The target is a bacterial NifU N-terminal domain-containing protein of the NIF system for FeS cluster assembly: MSDYKDIIIDHYKNPRNFGSLDDADINMDESNASCGDMIQIQVKIGTRKEPGLPRSVRNEDEVIKEMKWRGVGCAISTAAASMLSEKIVGMSKKELEDFGENGIVEMLGGEVNAGRMKCATLAFRGLLKIFETHE

The starting design was an 88-residue minibinder: PPDSELTLDEYFARDTEAQEAYREQKRWNAEGERIGREAQRRALAGELTIEEVRAIFAAALEQIDNAATRSFIEYRFEKYIEAIRAQQ

A model of the two together, with the target as the first chain:
């Protein structure tokens, strides 16, 4: 936990899942009007495959299988998007909601002050909207 | 001092090439959205055809040197084209 600075720098320099996703299930655009950062998020959605469970149309059965992202963002928004792109694989809507913006702060080890919070949460805000459009 | 001894703020401040690239991308992001919104407004007012909108977008894209920036602005311009067509 003490080396969050080095983790953030690594994700900034080597962004994971950067790019576009062919045949994505959902495409979501998000922006920060105050700083001009913009992100495109693309995901594949699947079902949580557990034998013996009844098939359901409830949204809690859907999980993120894969994420790609690209855009224009500062170092913190880039690092956060990169880290989030790995952390959210397998999450349902409820798990993402429970992660919350507090989850973003914890993920970054407190390396984000109030002035950088909108940059840090850019990708997360876009991800929350994905489930709103794919009910 | 070595990079490993820098705070995050110190590290980012010393990466001046990356900061300049980000500022340029941000400038183009703002300019691209301005161009897209204006083209959309004019097209929906009947002042521009789709072909004329595409010509405006192509001219703007030619001014962008950075390939990643140009590719993202091009994606944004296609979203504007889609919006115009959906409203016609």
């Amino acid at each position: 936990m003490s080396d969050y600075k080095d983790i953030i720098i690594d994700h900034y320099k080597n962004p994971r899942n950067f790019g576009s996703l062919d045949d994505a299930d959902i495409n979501m655009d998000e922006s920060n009007a105050s700083c001009g950062d913009m992100i495109q998020i693309q995901v594949k959605i699947g079902t949580r495959k557990e034998p013996g469970l009844p098939r359901s149309v409830r949204n809690e059965d859907e999980v993120i299988k894969e994420m790609k992202w690209r855009g224009v963002g500062c170092a913190i928004s880039t690092a956060a998007a990169s880290m989030l792109s790995e952390k959210i694989v397998g999450m349902s809507k409820k798990e993402l909601e429970d992660f919350g913006e507090n989850g973003i702060v914890e993920m970054l080890g407190g390396e984000v002050n109030a002035g950088r919070m909108k940059c840090a949460t850019l990708a997360f805000r876009g991800l929350l909207k994905i489930f709103e459009t794919h009910e | 001092p070595p990079d490993s001894e820098l705070t995050l703020d110190e590290y980012f401040a010393r990466d001046t090439e990356a900061q300049e690239a980000y500022r340029e991308q941000k400038r183009w992001n703002a300019e691209g959205e301005r161009i897209g919104r204006e083209a959309q407004r004019r097209a929906l007012a009947g002042e521009l055809t789709i072909e004329e909108v595409r010509a405006i977008f192509a001219a703007a894209l030619e001014q962008i040197d950075n390939a990643a920036t140009r590719s993202f602005i091009e994606y944004r311009f296609e979203k504007y084209i889609e919006a115009i067509r959906a409203q016609q």

The site spanned a helical patch of the target, including K5, I9 and Y12, and a set of strands carrying D29, M38, R70 and V72. The binder met the patch with helix 1 and the strands with helices 2 and 4. Every structure and outcome here was computed, and none was measured in an experiment. Each variant was built on the current lead, initially the starting design.

With K26H and F72N, the binder was predicted to hold the target less firmly. On helix 2, H26 lost the lysine's hydrogen bond to the target's C35 backbone. On helix 4, F72 had rested against target M38, R70, G71 and V72, while the smaller, polar asparagine reached only G71, and the binder shifted. Either loss could have mattered.

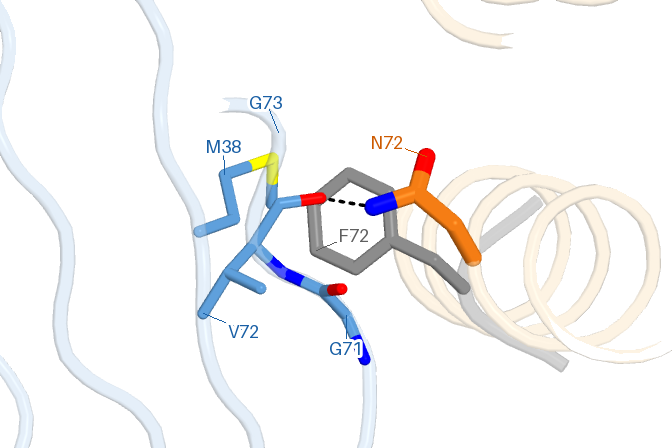
F72N near target M38, G71 and V72, with the old binder laid onto the new pose, the old side chain gray, the new one orange and target residues blue. These views use one predicted model apiece and draw its polar contacts as dashes; the text goes by what most predictions agree on, which may be fewer bonds.

D9E and F72N left the binder's predicted potency about the same. The longer acid on helix 1 kept the salt bridge to target R116, and N72, in a shifted pose, touched target F18 and hydrogen-bonded to the G71 backbone. Asparagine could apparently be tolerated here, but the current lead stayed.

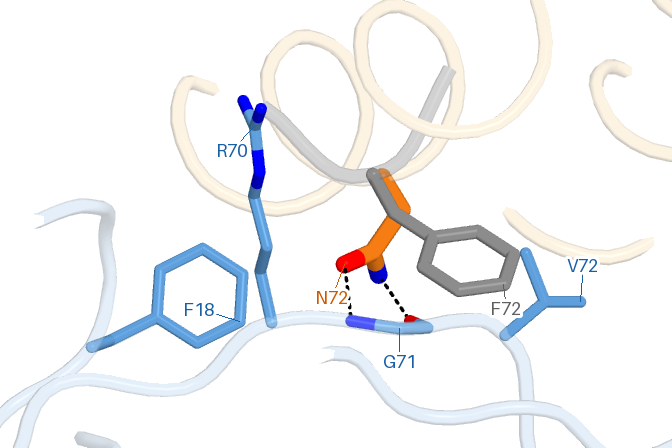
F72N near target F18, R70, G71 and V72, with the old binder laid onto the new pose.

In the T7D and Y75L variant, the modelled interaction was weakened. The binder's loop residue T7 had only grazed target K5, whereas Y75 on helix 4 had hydrogen-bonded to target N27 and D29. Leucine, with no hydroxyl to offer, leaned on target M38 in a different pose, making it the likelier cause.

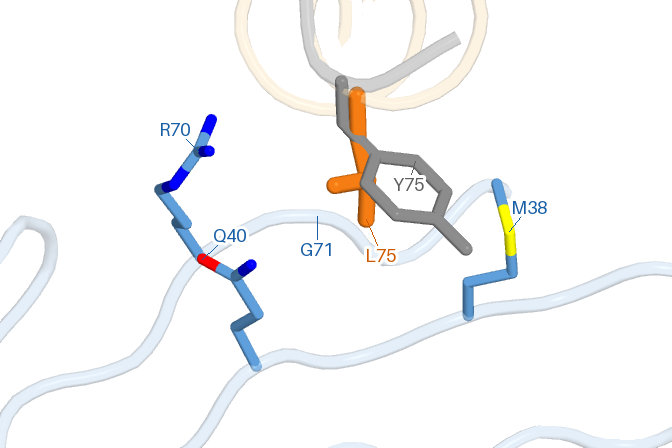
Y75L near target M38, Q40 and R70, with the old binder laid onto the new pose.

Here is the call for Y22I and Q25Y: predicted binding was far down. On helix 2, Y22 had hydrogen-bonded to target D37 and lain across V72, G73 and C74, while binder Q25 touched target V72. The variant could not be placed reliably, so a poor fit from relocating the aromatic bulk is only a guess.

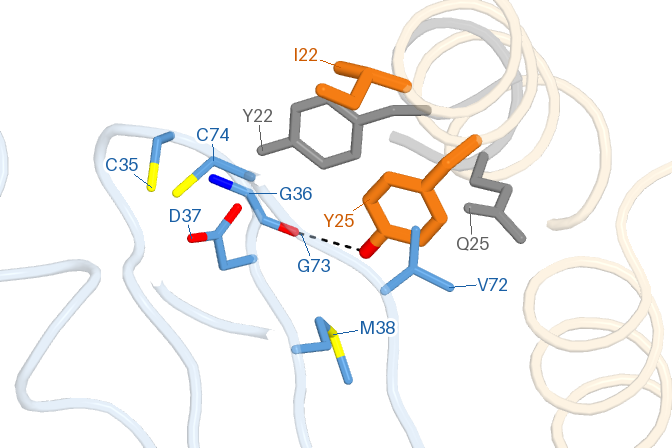
Y22I and Q25Y beside target C35 to M38 and V72 to C74.

Let's talk about F72Q and K79F. Together they badly hurt predicted binding. On helix 4, they removed the ring facing target M38 and V72 and added one where lysine had skimmed the target's polar N27 and D29. Both look like chemical mismatches, though no trustworthy pose emerged to confirm that.

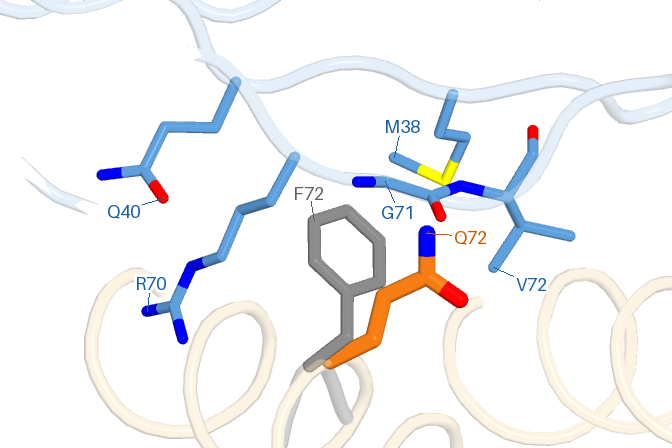
F72Q near target M38, R70 and V72, with the variant laid onto the earlier pose.

With Y11A and F72E, the binder was expected to grip less firmly. Alanine gave up most of helix 1's tyrosine packing against target I9 and Y12. E72 formed a salt bridge with target R70 and touched F18, but let go of M38 and V72. The new charge pair apparently could not repay the loss of two rings.

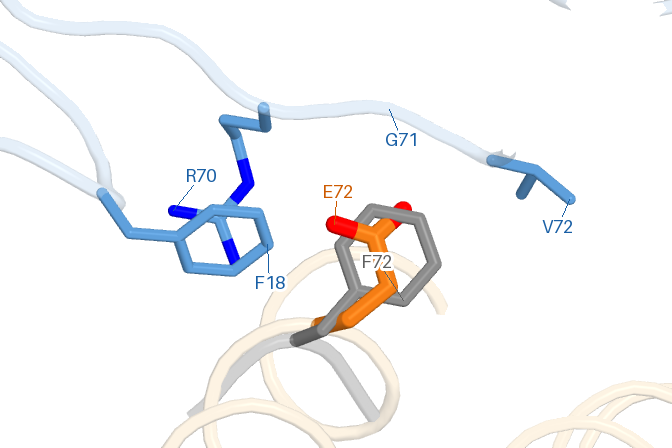
F72E near target F18, R70 and V72, with the old binder laid onto the new pose.

F72Y and Y75L rendered the binder far less potent in the prediction. They added a hydroxyl to the ring facing target M38 and removed the side chain that bonded to target N27 and D29. With no dependable pose, the blame could not be divided.

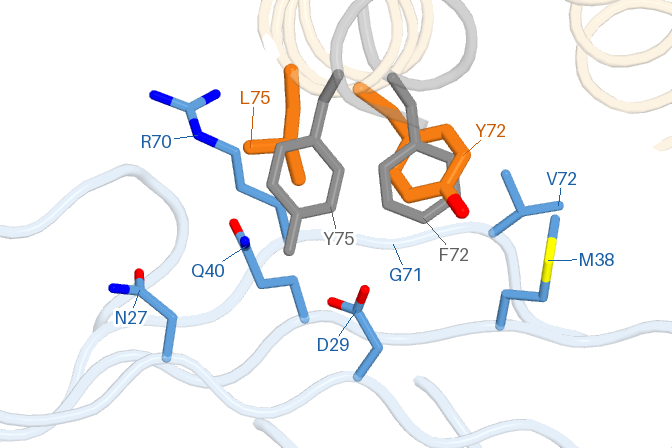
F72Y and Y75L among target N27, D29, M38, R70 and V72.

In the F72N and Y75W variant, the computed interaction was greatly weakened, and the binder's position became uncertain. Since F72N had been tolerated beside D9E, suspicion fell on tryptophan, which is bulkier than tyrosine and has no hydroxyl to present to target N27 and D29.

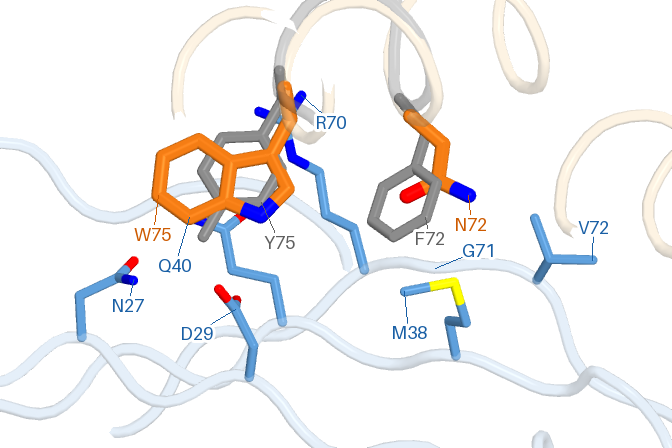
Y75W and F72N near target N27, D29, M38 and R70, with the variant laid onto the earlier pose.

For L8I and F72V, the call was that predicted binding went down. On helix 1, the new isoleucine kept target K5 and I8 but traded I9 and E111 for I76. The new valine reached target G71 and V72 but no longer M38 or R70, and the pose shifted. Shape and reach seemed to matter beyond simple hydrophobicity.

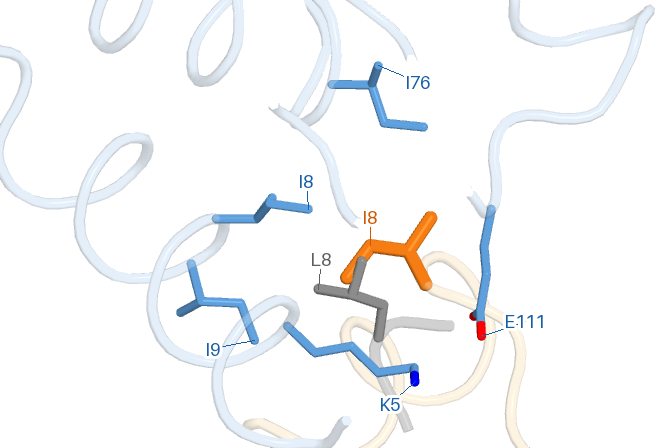
Binder L8I among target K5, I8, I9, I76 and E111.

Consider Y11F and Q25V, which hurt modelled binding severely. The first removed a hydroxyl from the ring beside target I9 and Y12. The second put valine, a poor helix former, where glutamine had met target V72. No reliable complex was predicted, so contacts could not explain the drop.

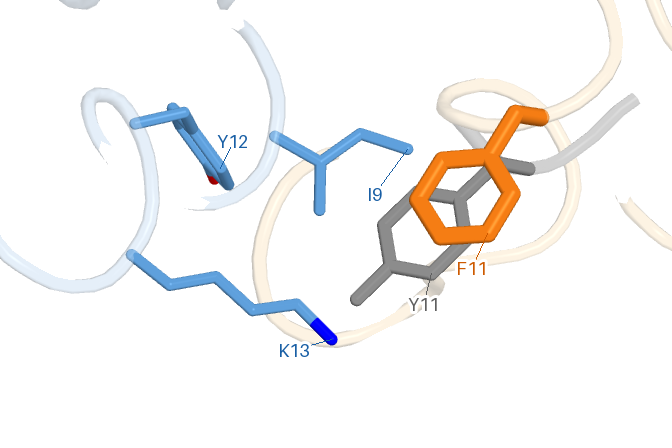
Y11F beside target I9, Y12 and K13.

With K26E and A68R, the binder was predicted to hold the target more firmly. A68 on helix 4 had made no lasting contact, but arginine stretched along target P15 and F18 and hydrogen-bonded to the Y12 backbone. E26 lost the bond to target C35 and brought a negative charge near target D37. Arginine plausibly outweighed that repulsion, although neither edit was tested alone. Both were carried forward in the current lead.

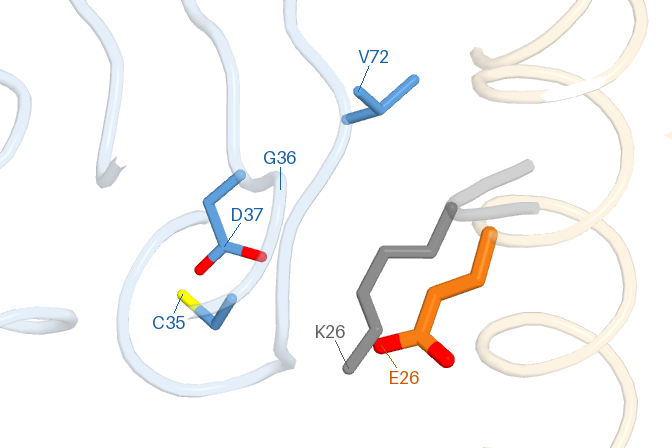
K26E near target C35, G36, D37 and V72.

A21H and N66D made the binder more potent in the prediction. On helix 2, alanine had scarcely reached target Y12, whereas histidine, a ring with polar nitrogens, both packed against it and hydrogen-bonded to it. Binder Y11 also gained contacts with target K5 and D6. Loop position 66 had no steady contact before or after, so histidine offered the more direct explanation, though an indirect role for aspartate remained possible. This variant became the current lead.

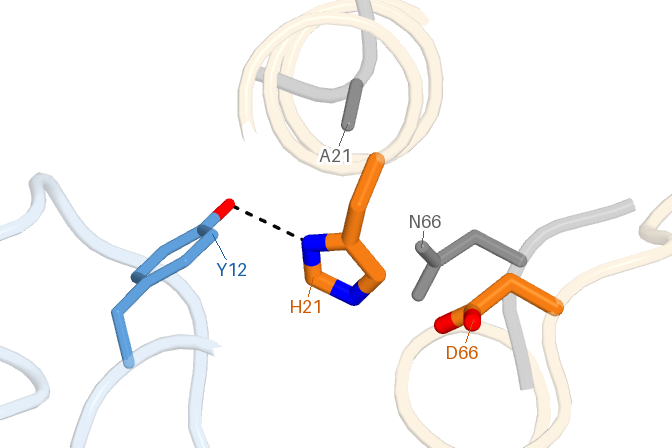
A21H and N66D, shown with target Y12.

In the R68K and Y75L variant, the predicted interaction was much weaker. Lysine kept most of the arginine's contacts but missed a bond to the target's K13 backbone, present in the current lead. L75 settled against target M38, I39 and Q40, abandoning N27 and D29. Greasy packing again seemed a poor substitute for tyrosine's hydrogen bonds.

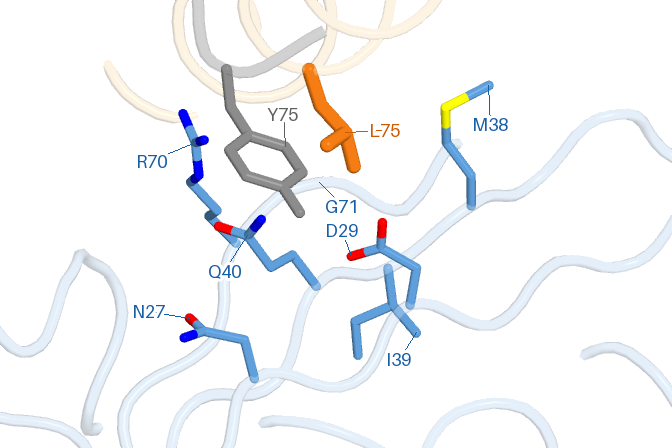
Y75L among target N27, D29, M38, I39 and Q40.

Here is the call for D15Q and F72M: computed binding fell steeply. The binder's loop residue D15 had formed a salt bridge with target K13, and neutral glutamine touched target I9 instead. Flexible M72 kept target G71 and V72 and gained F18, but lost M38 and R70. The missing charge and the missing ring may both have contributed.

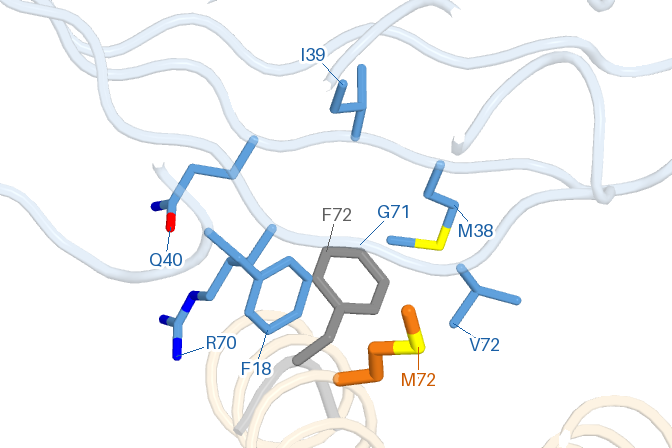
F72M near target F18, M38, R70, G71 and V72.

Let's talk about R68L and R76Y. They hurt predicted binding considerably. Leucine still covered target P15 and F18, but its side chain could not hydrogen-bond to the Y12 and K13 backbone. On helix 4, Y76 touched target M38 just as arginine had. Since that packing survived, the lost hydrogen bonds or positive charges were the likelier cost.

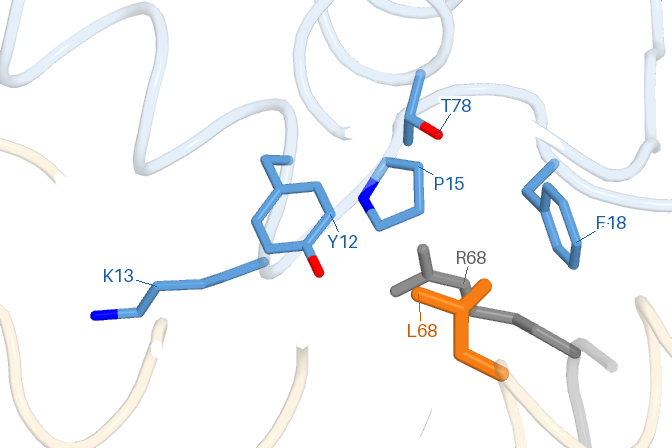
R68L beside target Y12, K13, P15 and F18.

With Q25R and F72Y, the modelled hold on the target was far looser. Q25 had touched target V72 and bonded to the G73 backbone, while arginine turned to target Y12. Y72 kept the same partners as phenylalanine, and helix 1's contacts rearranged. That pointed toward position 25, without clearing the added hydroxyl.

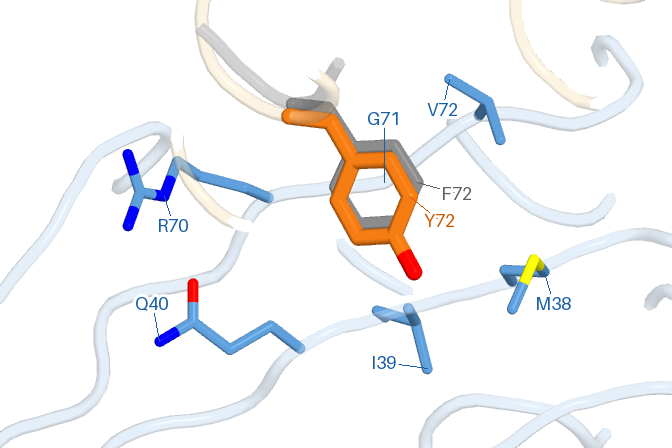
F72Y among target M38, R70, G71 and V72.

S4N and R76E sharply lowered the binder's expected potency. Loop residue N4 gained a backbone hydrogen bond to target K5, while binder Y11 lost its contacts with target K5 and D6. E76 left target M38 and bonded to Q40, but sat close to the target's acidic D29, so repulsion was a plausible cause.

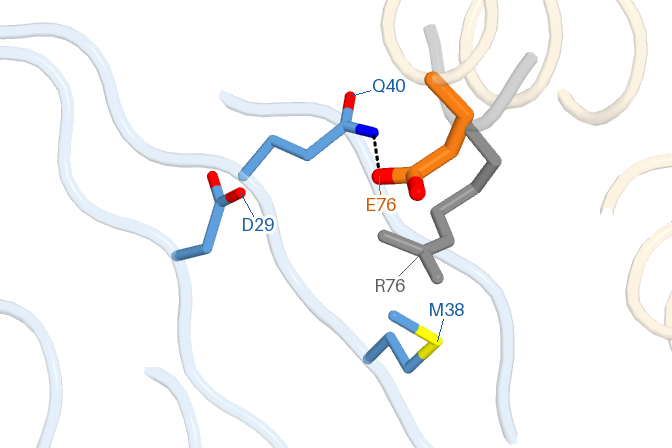
R76E near target D29, M38 and Q40.

In the D15G and S71V variant, the predicted interaction was severely weakened. Glycine removed the acid that paired with target K13, and valine removed a helix 4 hydroxyl that bonded to target R70. Either might have mattered, but the variant's placement was too uncertain to tell.

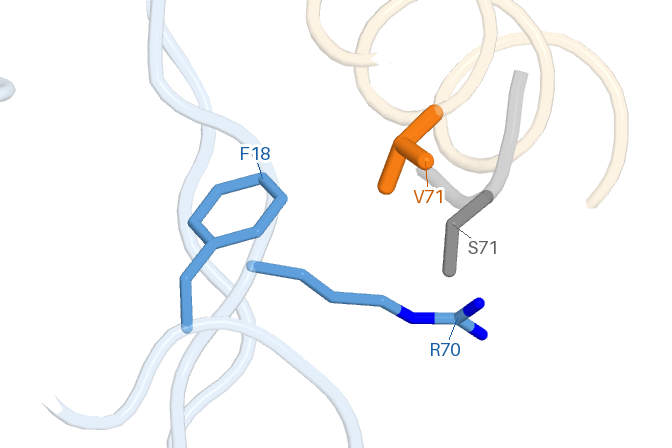
S71V beside target F18 and R70.

The best design overall carried A21H, K26E, N66D and A68R, and was predicted to bind far better than the start, with a confidently modelled interface: PPDSELTLDEYFARDTEAQEHYREQERWNAEGERIGREAQRRALAGELTIEEVRAIFAAALEQIDDARTRSFIEYRFEKYIEAIRAQQ

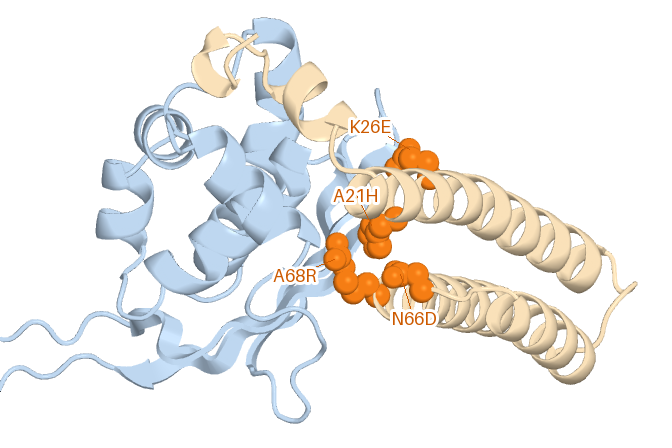
The whole final complex, with the target pale blue, the binder pale orange and side chains that differ from the start as orange spheres.

So what does this target want? Because edits came in pairs, each preference is an inference. Over the strands, the predictions favor binder F72 spread across target M38 and R70 to V72, and binder Y75 hydrogen-bonding to target N27 and D29. Asparagine passed at 72 in one pairing, but every variant that replaced Y75 fared worse. The favored design also keeps binder Y22 against target Y12 and C74, and polar Q25 and S71 bonding to target G73 and R70, respectively.

Around the helical patch, the predictions favor hydrophobic packing from binder L8, Y11 and F12, with acids at 9 and 15 to meet target R116 and K13. They also favor side chains that can both pack and hydrogen-bond near target Y12, as histidine at 21 and arginine at 68 do. They lean against an acid at binder position 76 beside target D29, against shrinking the interface's aromatic rings, and against purely greasy replacements at 25, 68, 71 and 75.